Engineer: The target is a KTSC domain-containing protein from an unclassified Chryseobacterium, possibly just one domain of it: MTYNLKNVKDLGNIKEVKFEIETYIDDVLSETNDETYLFYYNRSNQIEKIQHKGEKENILENLLPSAVESFKNFAGKLVNDTKINANKVS

The starting minibinder is: EKKERFEEVREQIESFVDKLISILESSSSSSKALFDKVNREKNLAKLIVFAVFANVNEDDEEFVKYKKEFEDLAEYLFREILERLRRRQ

Co-folded model of the target and the binder:
């Protein structure tokens, strides 16, 4: 199974992120599903809350602490890779 | 190290399943919205498995294999939840 970042829509402190989830059976693409999430960022540019689009429940509250950190790091990398060099000052 | 990754993933999947069972037990109806919710949680669980294993080198064939096995486990467990929901009716 693979994930592809299909779209990121910048809404200020909220990013609407669409993932494509591909399921392979015997190396043949069997199923493709799209899931759209809302990522809420605090002033430190860290993810504070994540919702399924259209739902109000914060997904992070359903995660164990270690999974929260893993998911935040994963999601942050994906989103920042689309804009990461704009904030770098060297 | 691999066993710690497996334990983390297993605990997270079990947590999702427990939450969904609790939601189903507190609901008196088997609506399409509940089935759609279960499927969304399944896809989220798969994404979480991917995220937990993302810090591992993608070239590690053994980790890639285990990641797939846990994604399949998530699919299986959520299918069991859907079947239980159908039988409740």
């Amino acid at each position: 199974m693979t994930y592809n970042l299909k779209n990121v829509k910048d809404l200020g402190n909220i990013k609407e992120v669409k993932f494509e989830i591909e399921t392979y059976i015997d190396d043949v693409l069997s199923e493709t599903n799209d899931e759209t999430y809302l990522f809420y960022y605090n002033r430190s540019n860290q993810i504070e809350k994540i919702q399924h689009k259209g739902e109000k429940e914060n997904i992070l509250e359903n995660l164990l602490p270690s999974a929260v950190e893993s998911f935040k790091n994963f999601a942050g990398k994906l989103v920042n890779d689309t804009k990461i060099n704009a904030n770098k000052v060297s | 190290e691999k066993k710690e990754r497996f334990e983390e993933v297993r605990e997270q999947i079990e947590s999702f399943v427990d939450k969904l069972i609790s939601i189903l037990e507190s609901s008196s109806s088997s609506s399409k919205a509940l089935f759609d919710k279960v499927n969304r949680e399944k896809n989220l669980a798969k994404l979480i498995v991917f995220a937990v294993f993302a810090n591992v080198n993608e070239d590690d064939e053994e980790f890639v294999k285990y990641k797939k096995e846990f994604e399949d486990l998530a699919e299986y467990l959520f299918r069991e939840i859907l079947e239980r929901l159908r039988r409740r009716q």

Analyst: Every structure and binding outcome here is a prediction, with no measurement behind it.

Engineer: What does p.Glu71Arg do in the binder's third helix?

Analyst: Computed binding stays about level. Glu71 rests against the target's Met1, while arginine finds no lasting partner. That contact seems to matter little, and the starting design remains the baseline.

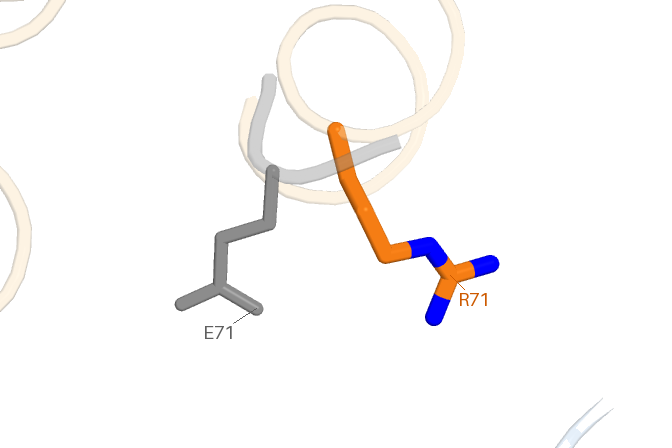
p.Glu71Arg, with the old binder overlaid on the new pose: old side chains are gray, new ones orange and target residues blue, though none is near enough to appear here. Each close-up shows one of several predicted models, with close polar atoms joined by dashes; the description keeps to bonds found in a majority of the models.

Engineer: How about p.Phe50Gly with p.Ala51Leu, in the second helix?

Analyst: The modelled interaction gets stronger. Phe50 lay against the target's Tyr3, whereas Gly50 makes a backbone hydrogen bond to the target's Thr2. Leu51 keeps alanine's contacts with the target's Phe71 and Phe74 and also reaches Tyr3. Removing the ring may let the backbone approach while leucine fills the aromatic patch, but neither substitution can take the credit alone. Both enter the baseline.

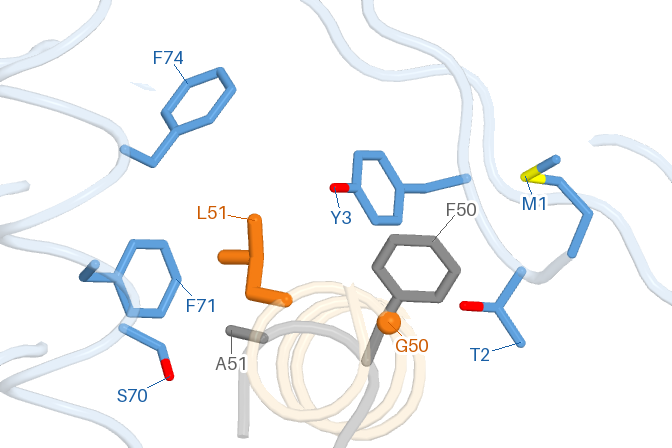
p.Phe50Gly and p.Ala51Leu beside the target's Thr2, Tyr3, Phe71 and Phe74.

Engineer: And p.Arg40Tyr with p.Leu47Met, on that same helix?

Analyst: This candidate is less likely to bind, by the model. Tyr40 still touches the target's His52 but, being uncharged, loses arginine's salt bridge to Glu55. Leu47 nestles among the target's Tyr3, Phe19, Ile21, Tyr37 and Phe71, and methionine keeps all but Phe71. Either loss could be responsible, and the pair is dropped.

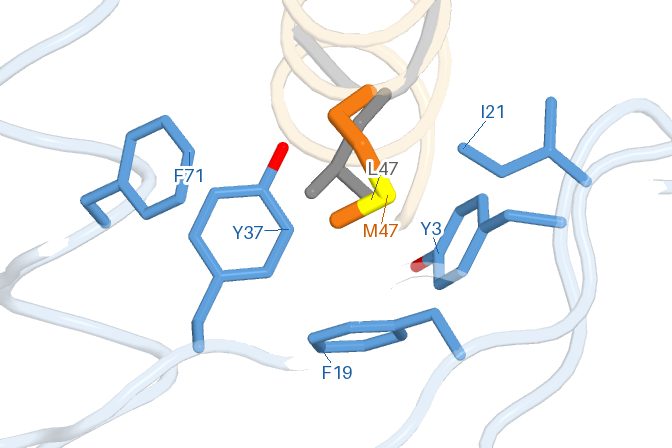
p.Leu47Met among the target's Tyr3, Phe19, Ile21, Tyr37 and Phe71.

Engineer: What happens with p.Arg5His and p.Leu47Arg?

Analyst: Computed binding falls sharply, and the model cannot place the binder reliably. Arg5, in the first helix, only grazes the target's Ser66 and Ser70, whereas Leu47 sits in that hydrophobic pocket. Burying a charge there is the likelier cause, though the two changes are not separated. Neither is kept.

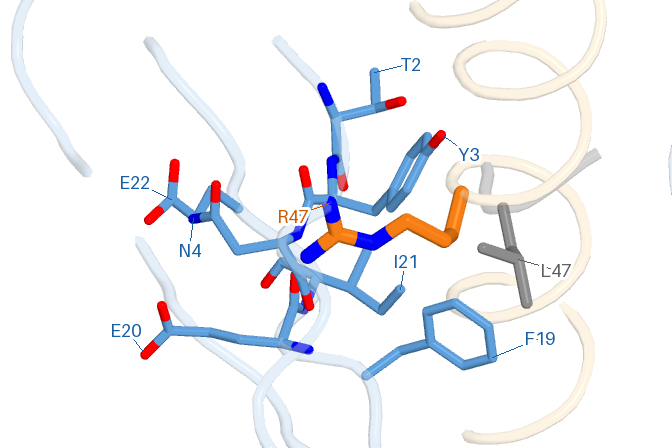
p.Leu47Arg overlaid on the baseline's pose, near the target's Tyr3, Phe19 and Ile21.

Engineer: What about p.Glu11Lys with p.Leu51Lys?

Analyst: The modelled interaction weakens. Binder position 11, in the first helix, just brushes the target's Leu64 either way. Lys51 holds on to the target's Phe74 but gives up Tyr3 and Phe71. A charged tip probably suits that aromatic patch poorly, although the other substitution may contribute. The baseline stands.

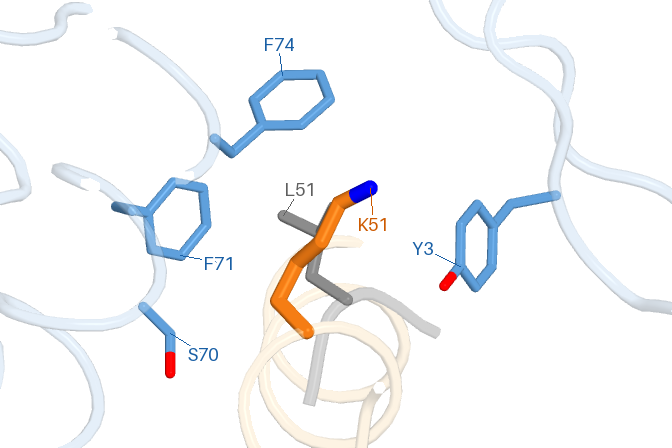
p.Leu51Lys facing the target's Tyr3, Phe71 and Phe74.

Engineer: How does p.Val52Ile fare, in the second helix?

Analyst: Predicted binding hardly moves. Valine skims the target's helix at Ser66, Ala67 and Ser70, and isoleucine's extra carbon settles against the first two. The added contact brings no clear benefit, so Val52 stays.

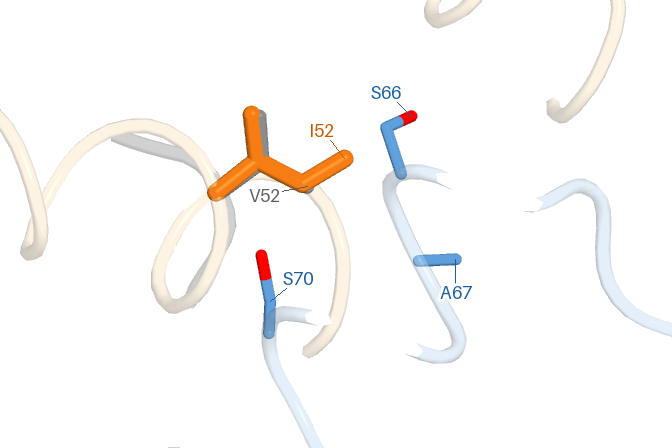
p.Val52Ile next to the target's Ser66, Ala67 and Ser70.

Engineer: And p.Leu44Ala, further back along that helix?

Analyst: Computed binding goes down. Leu44 presses against the target's Tyr37 and Phe71, while alanine scarcely reaches Tyr37. The binder's Glu8 also loses a hydrogen bond to the target's Ser66. A lone methyl group probably leaves this hydrophobic space underfilled, and leucine is retained.

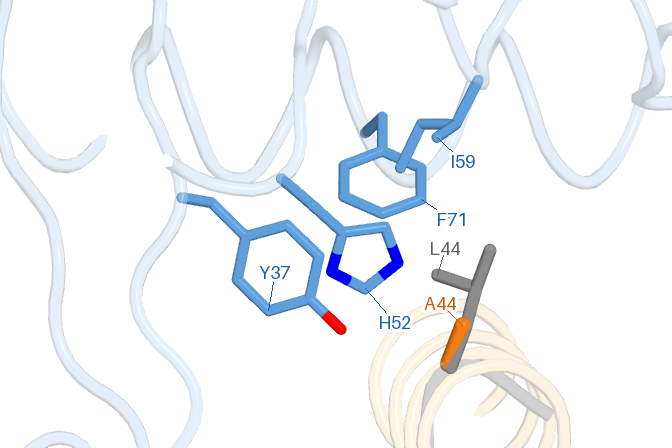
p.Leu44Ala with the target's Tyr37, His52, Ile59 and Phe71.

Engineer: What does p.Lys46Leu do, also in the second helix?

Analyst: By the model, binding is about as likely as before. Lys46 lies on the target's Ile21 and hydrogen-bonds to Thr23 and, through its backbone, to Thr2. Leucine keeps only the Ile21 contact. Elsewhere, the binder's Arg5 gains a hydrogen bond to the target's Ser70, and its Lys68 a salt bridge to the target's Asp27. Gains and losses may cancel, and the baseline is unchanged.

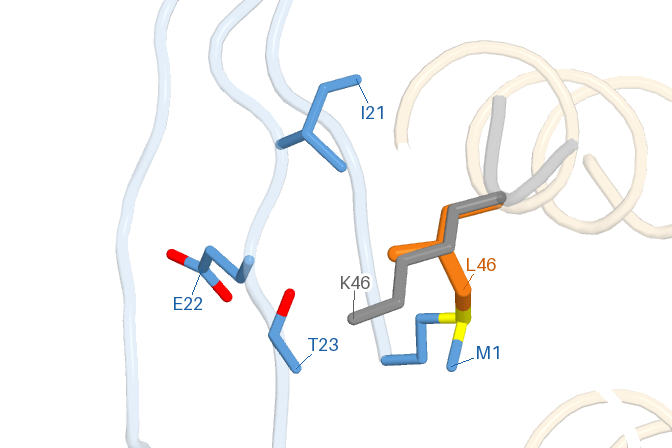
p.Lys46Leu near the target's Ile21, Glu22 and Thr23.

Engineer: What about p.Leu44Val?

Analyst: The model makes this candidate less likely to bind. Valine touches the target's Tyr37 and Ile59 but misses Phe71, and the hydrogen bond from the binder's Glu8 to the target's Ser66 goes again. Together with alanine, this suggests the position needs leucine's reach as well as its hydrophobicity. Leu44 stays.

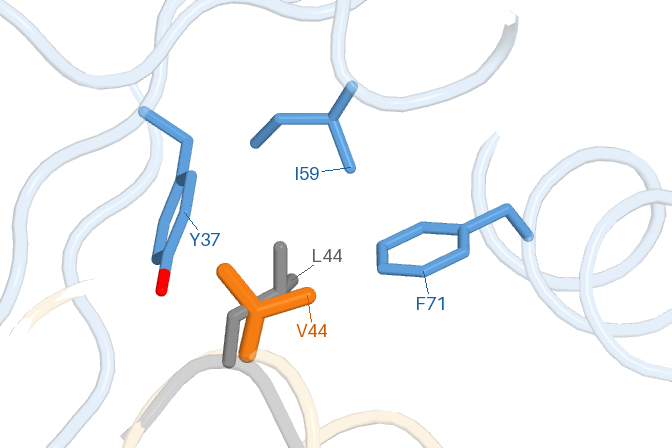
p.Leu44Val beside the target's Tyr37, Ile59 and Phe71.

Engineer: In the first helix, how does p.Gln12Trp do?

Analyst: The modelled interaction gets weaker. Gln12 lies along the target's Leu63 and Leu64 and hydrogen-bonds to the backbone of Asn62 and Leu64. Tryptophan keeps the packing but loses the Leu64 bond. The binder's Glu8 and Phe16 also shed contacts, so the bulky ring may disturb how this helix sits. It is not adopted.

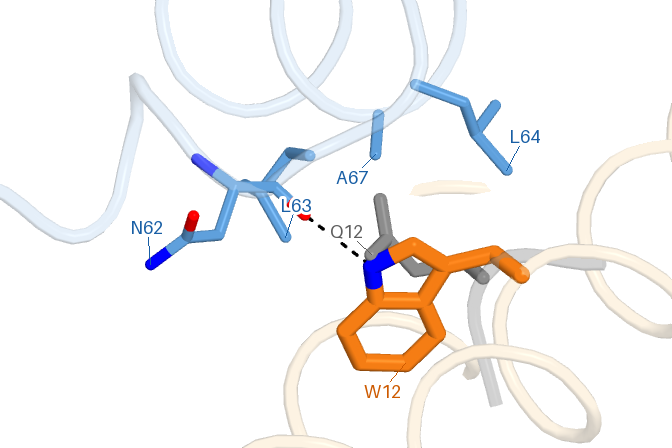
p.Gln12Trp against the target's Asn62, Leu63, Leu64 and Ala67.

Engineer: And p.Gln12Met with p.Leu51Gln?

Analyst: Computed binding drops steeply, with no trustworthy pose to inspect. Methionine lacks the amide Gln12 uses to bond with the target's backbone, while Gln51 would bring a polar group to the target's Tyr3, Phe71 and Phe74. Both are plausible mismatches, and their shares are unknown. Neither carries forward.

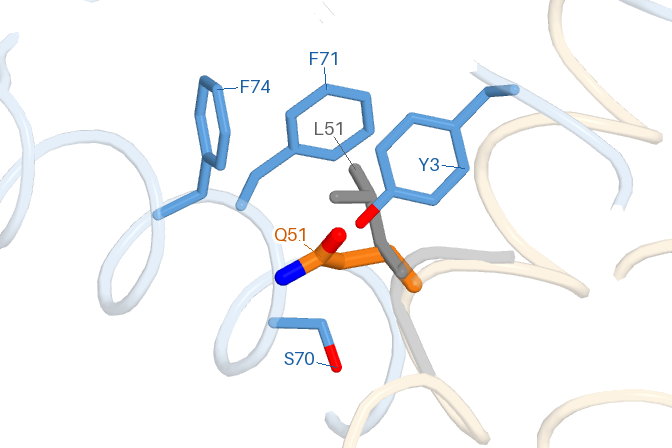
p.Leu51Gln overlaid on the baseline's pose, near the target's Tyr3, Phe71 and Phe74.

Engineer: What does p.Gln12His give?

Analyst: Predicted binding goes down. Histidine makes neither of glutamine's hydrogen bonds and only brushes the target's Leu64. The binder's Glu8 also loses contacts along the target's Leu64, Pro65 and Ser66. Polarity alone seems insufficient, with glutamine's length and geometry probably mattering too. Gln12 remains.

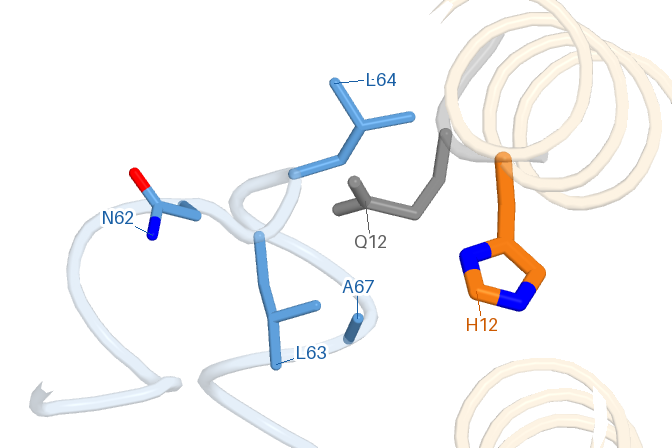
p.Gln12His alongside the target's Asn62, Leu63 and Leu64.

Engineer: What about p.Glu71Arg on the current baseline?

Analyst: This time the modelled interaction gets stronger. Glu71 touches only the target's Thr2, whereas arginine also lies against Tyr24 and forms a salt bridge with Asp27. The binder's Lys68 pairs with Asp27 too, so positive charge appears to suit this acidic loop. The earlier candidate lacked Gly50 and Leu51, which may bring these partners within reach. Arg71 joins the baseline.

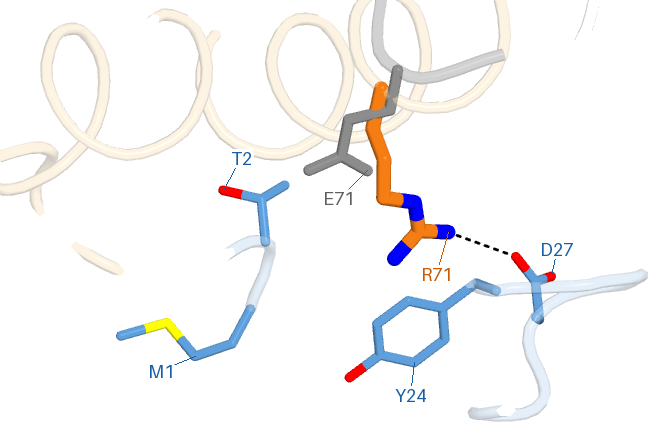
p.Glu71Arg with the target's Thr2, Tyr24 and Asp27.

Engineer: How do p.Gln12Ser and p.Lys46Leu fare together?

Analyst: The candidate is less likely to bind, by the model. Short Ser12 barely reaches the target's Leu64, losing glutamine's packing and backbone hydrogen bond. Leu46 keeps the contacts with the target's Thr2 and Ile21 but drops the bonds to Glu22 and Thr23. Earlier results cast suspicion on serine, though this pair alone cannot settle it. The baseline holds.

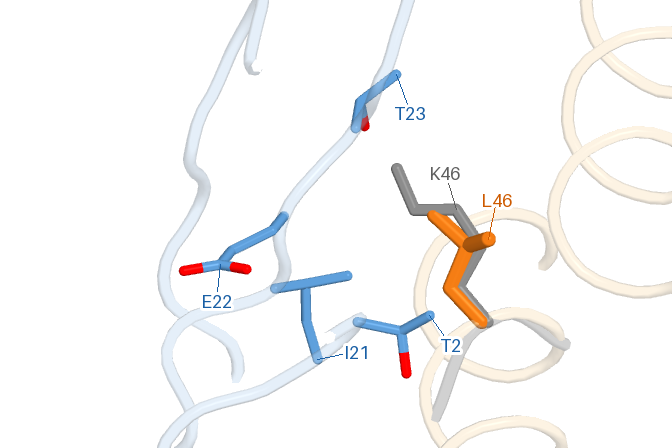
p.Lys46Leu beside the target's Thr2, Ile21, Glu22 and Thr23.

Engineer: And p.Lys19Gln, in the first helix?

Analyst: Computed binding is essentially unchanged. Lysine only grazes the target's Asn62, and glutamine makes no persistent contact. The position looks peripheral, and Lys19 is left in place.

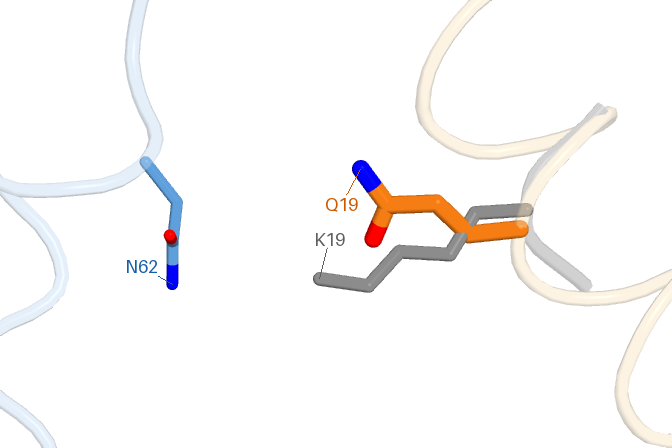
p.Lys19Gln near the target's Asn62.

Engineer: What happens with p.Gln12Arg?

Analyst: The modelled interaction gets much weaker. Arginine leaves the target's Leu63 and Leu64 and hydrogen-bonds to Ser66 and Ser70 instead. Meanwhile, the binder's Lys46 and Gly50 both lose their backbone bonds to the target's Thr2. The long side chain may shift the whole binder, at a cost its new bonds cannot repay. Gln12 is kept.

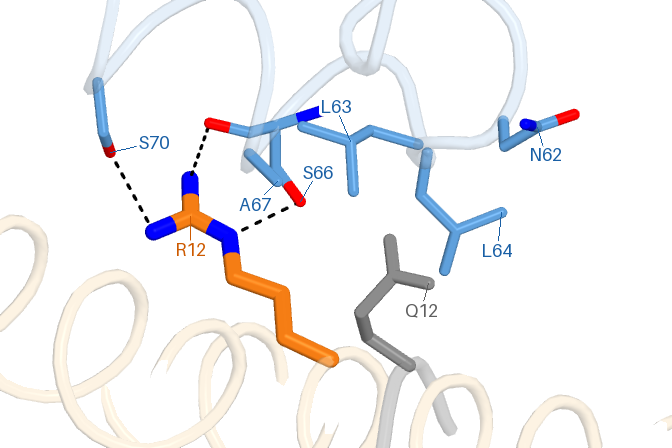
p.Gln12Arg with the target's Leu63, Leu64, Ser66 and Ser70.

Engineer: And p.Lys46Leu alone on this baseline?

Analyst: Computed binding goes up. Leucine gives up the hydrogen bonds to the target's Glu22 and Thr23 but stays on Ile21, a natural hydrophobic partner. Unlike in the candidate without Arg71, its backbone bond to the target's Thr2 survives. The binder's Lys42 also gains a salt bridge to the target's Glu31. These differences may explain the gain, and Leu46 is adopted. The result also points to serine as the liability in the earlier pairing.

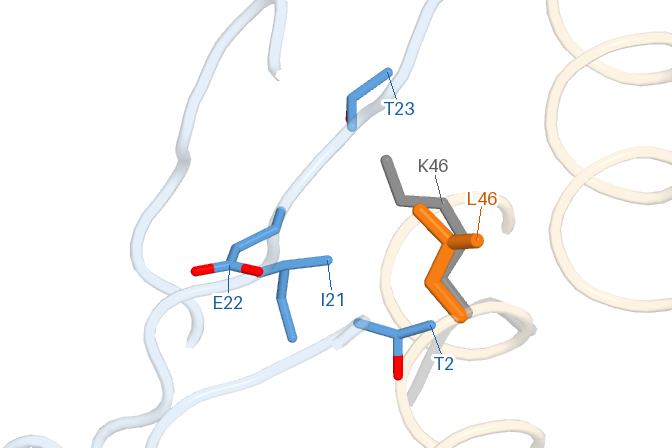
p.Lys46Leu next to the target's Thr2, Ile21, Glu22 and Thr23.

Engineer: Which design comes out best overall?

Analyst: The one carrying p.Lys46Leu, p.Phe50Gly, p.Ala51Leu and p.Glu71Arg. It is far more likely to bind than the start, by the model, and its interface is predicted with confidence.

Its sequence is: EKKERFEEVREQIESFVDKLISILESSSSSSKALFDKVNREKNLALLIVGLVFANVNEDDEEFVKYKKEFRDLAEYLFREILERLRRRQ

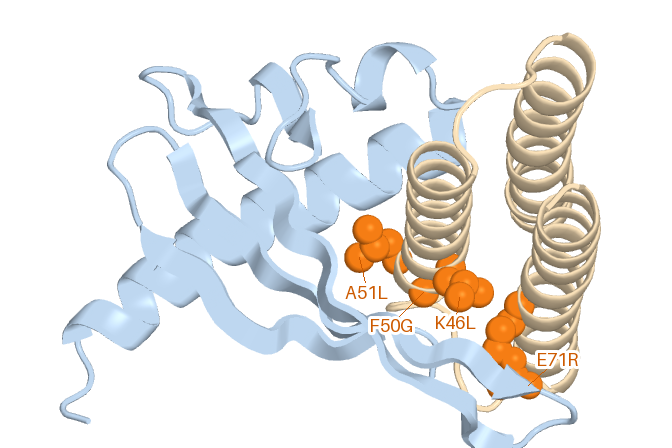
The final complex, with the target in pale blue, the binder in pale orange and side chains that differ from the start as orange spheres.

Engineer: So what does this target want from a binder?

Analyst: The predictions favor a hydrophobic face on the second helix, with binder Leu44, Leu47 and Leu51 covering the target's Tyr3, Phe19, Ile21, Tyr37, Phe71 and Phe74. Gly50, introduced together with Leu51, lies close enough for a backbone bond to the target's Thr2. On the first helix, they favor Gln12 over every replacement tried, apparently because it both packs on the target's Leu63 and Leu64 and bonds to the backbone there.

Around that core, binder Arg40 pairs with the target's Glu55, and binder Arg71 with the target's Asp27. Arg71 and the hydrophobic Leu46 each help only once other substitutions are present, so a neutral change can merit another try. Binder positions 19 and 52 tolerate the swaps tried without gaining from them.

The predictions argue against shortening Leu44 or replacing Gln12. They also disfavor charged or polar side chains at binder positions 47 and 51, though that evidence comes only from paired substitutions.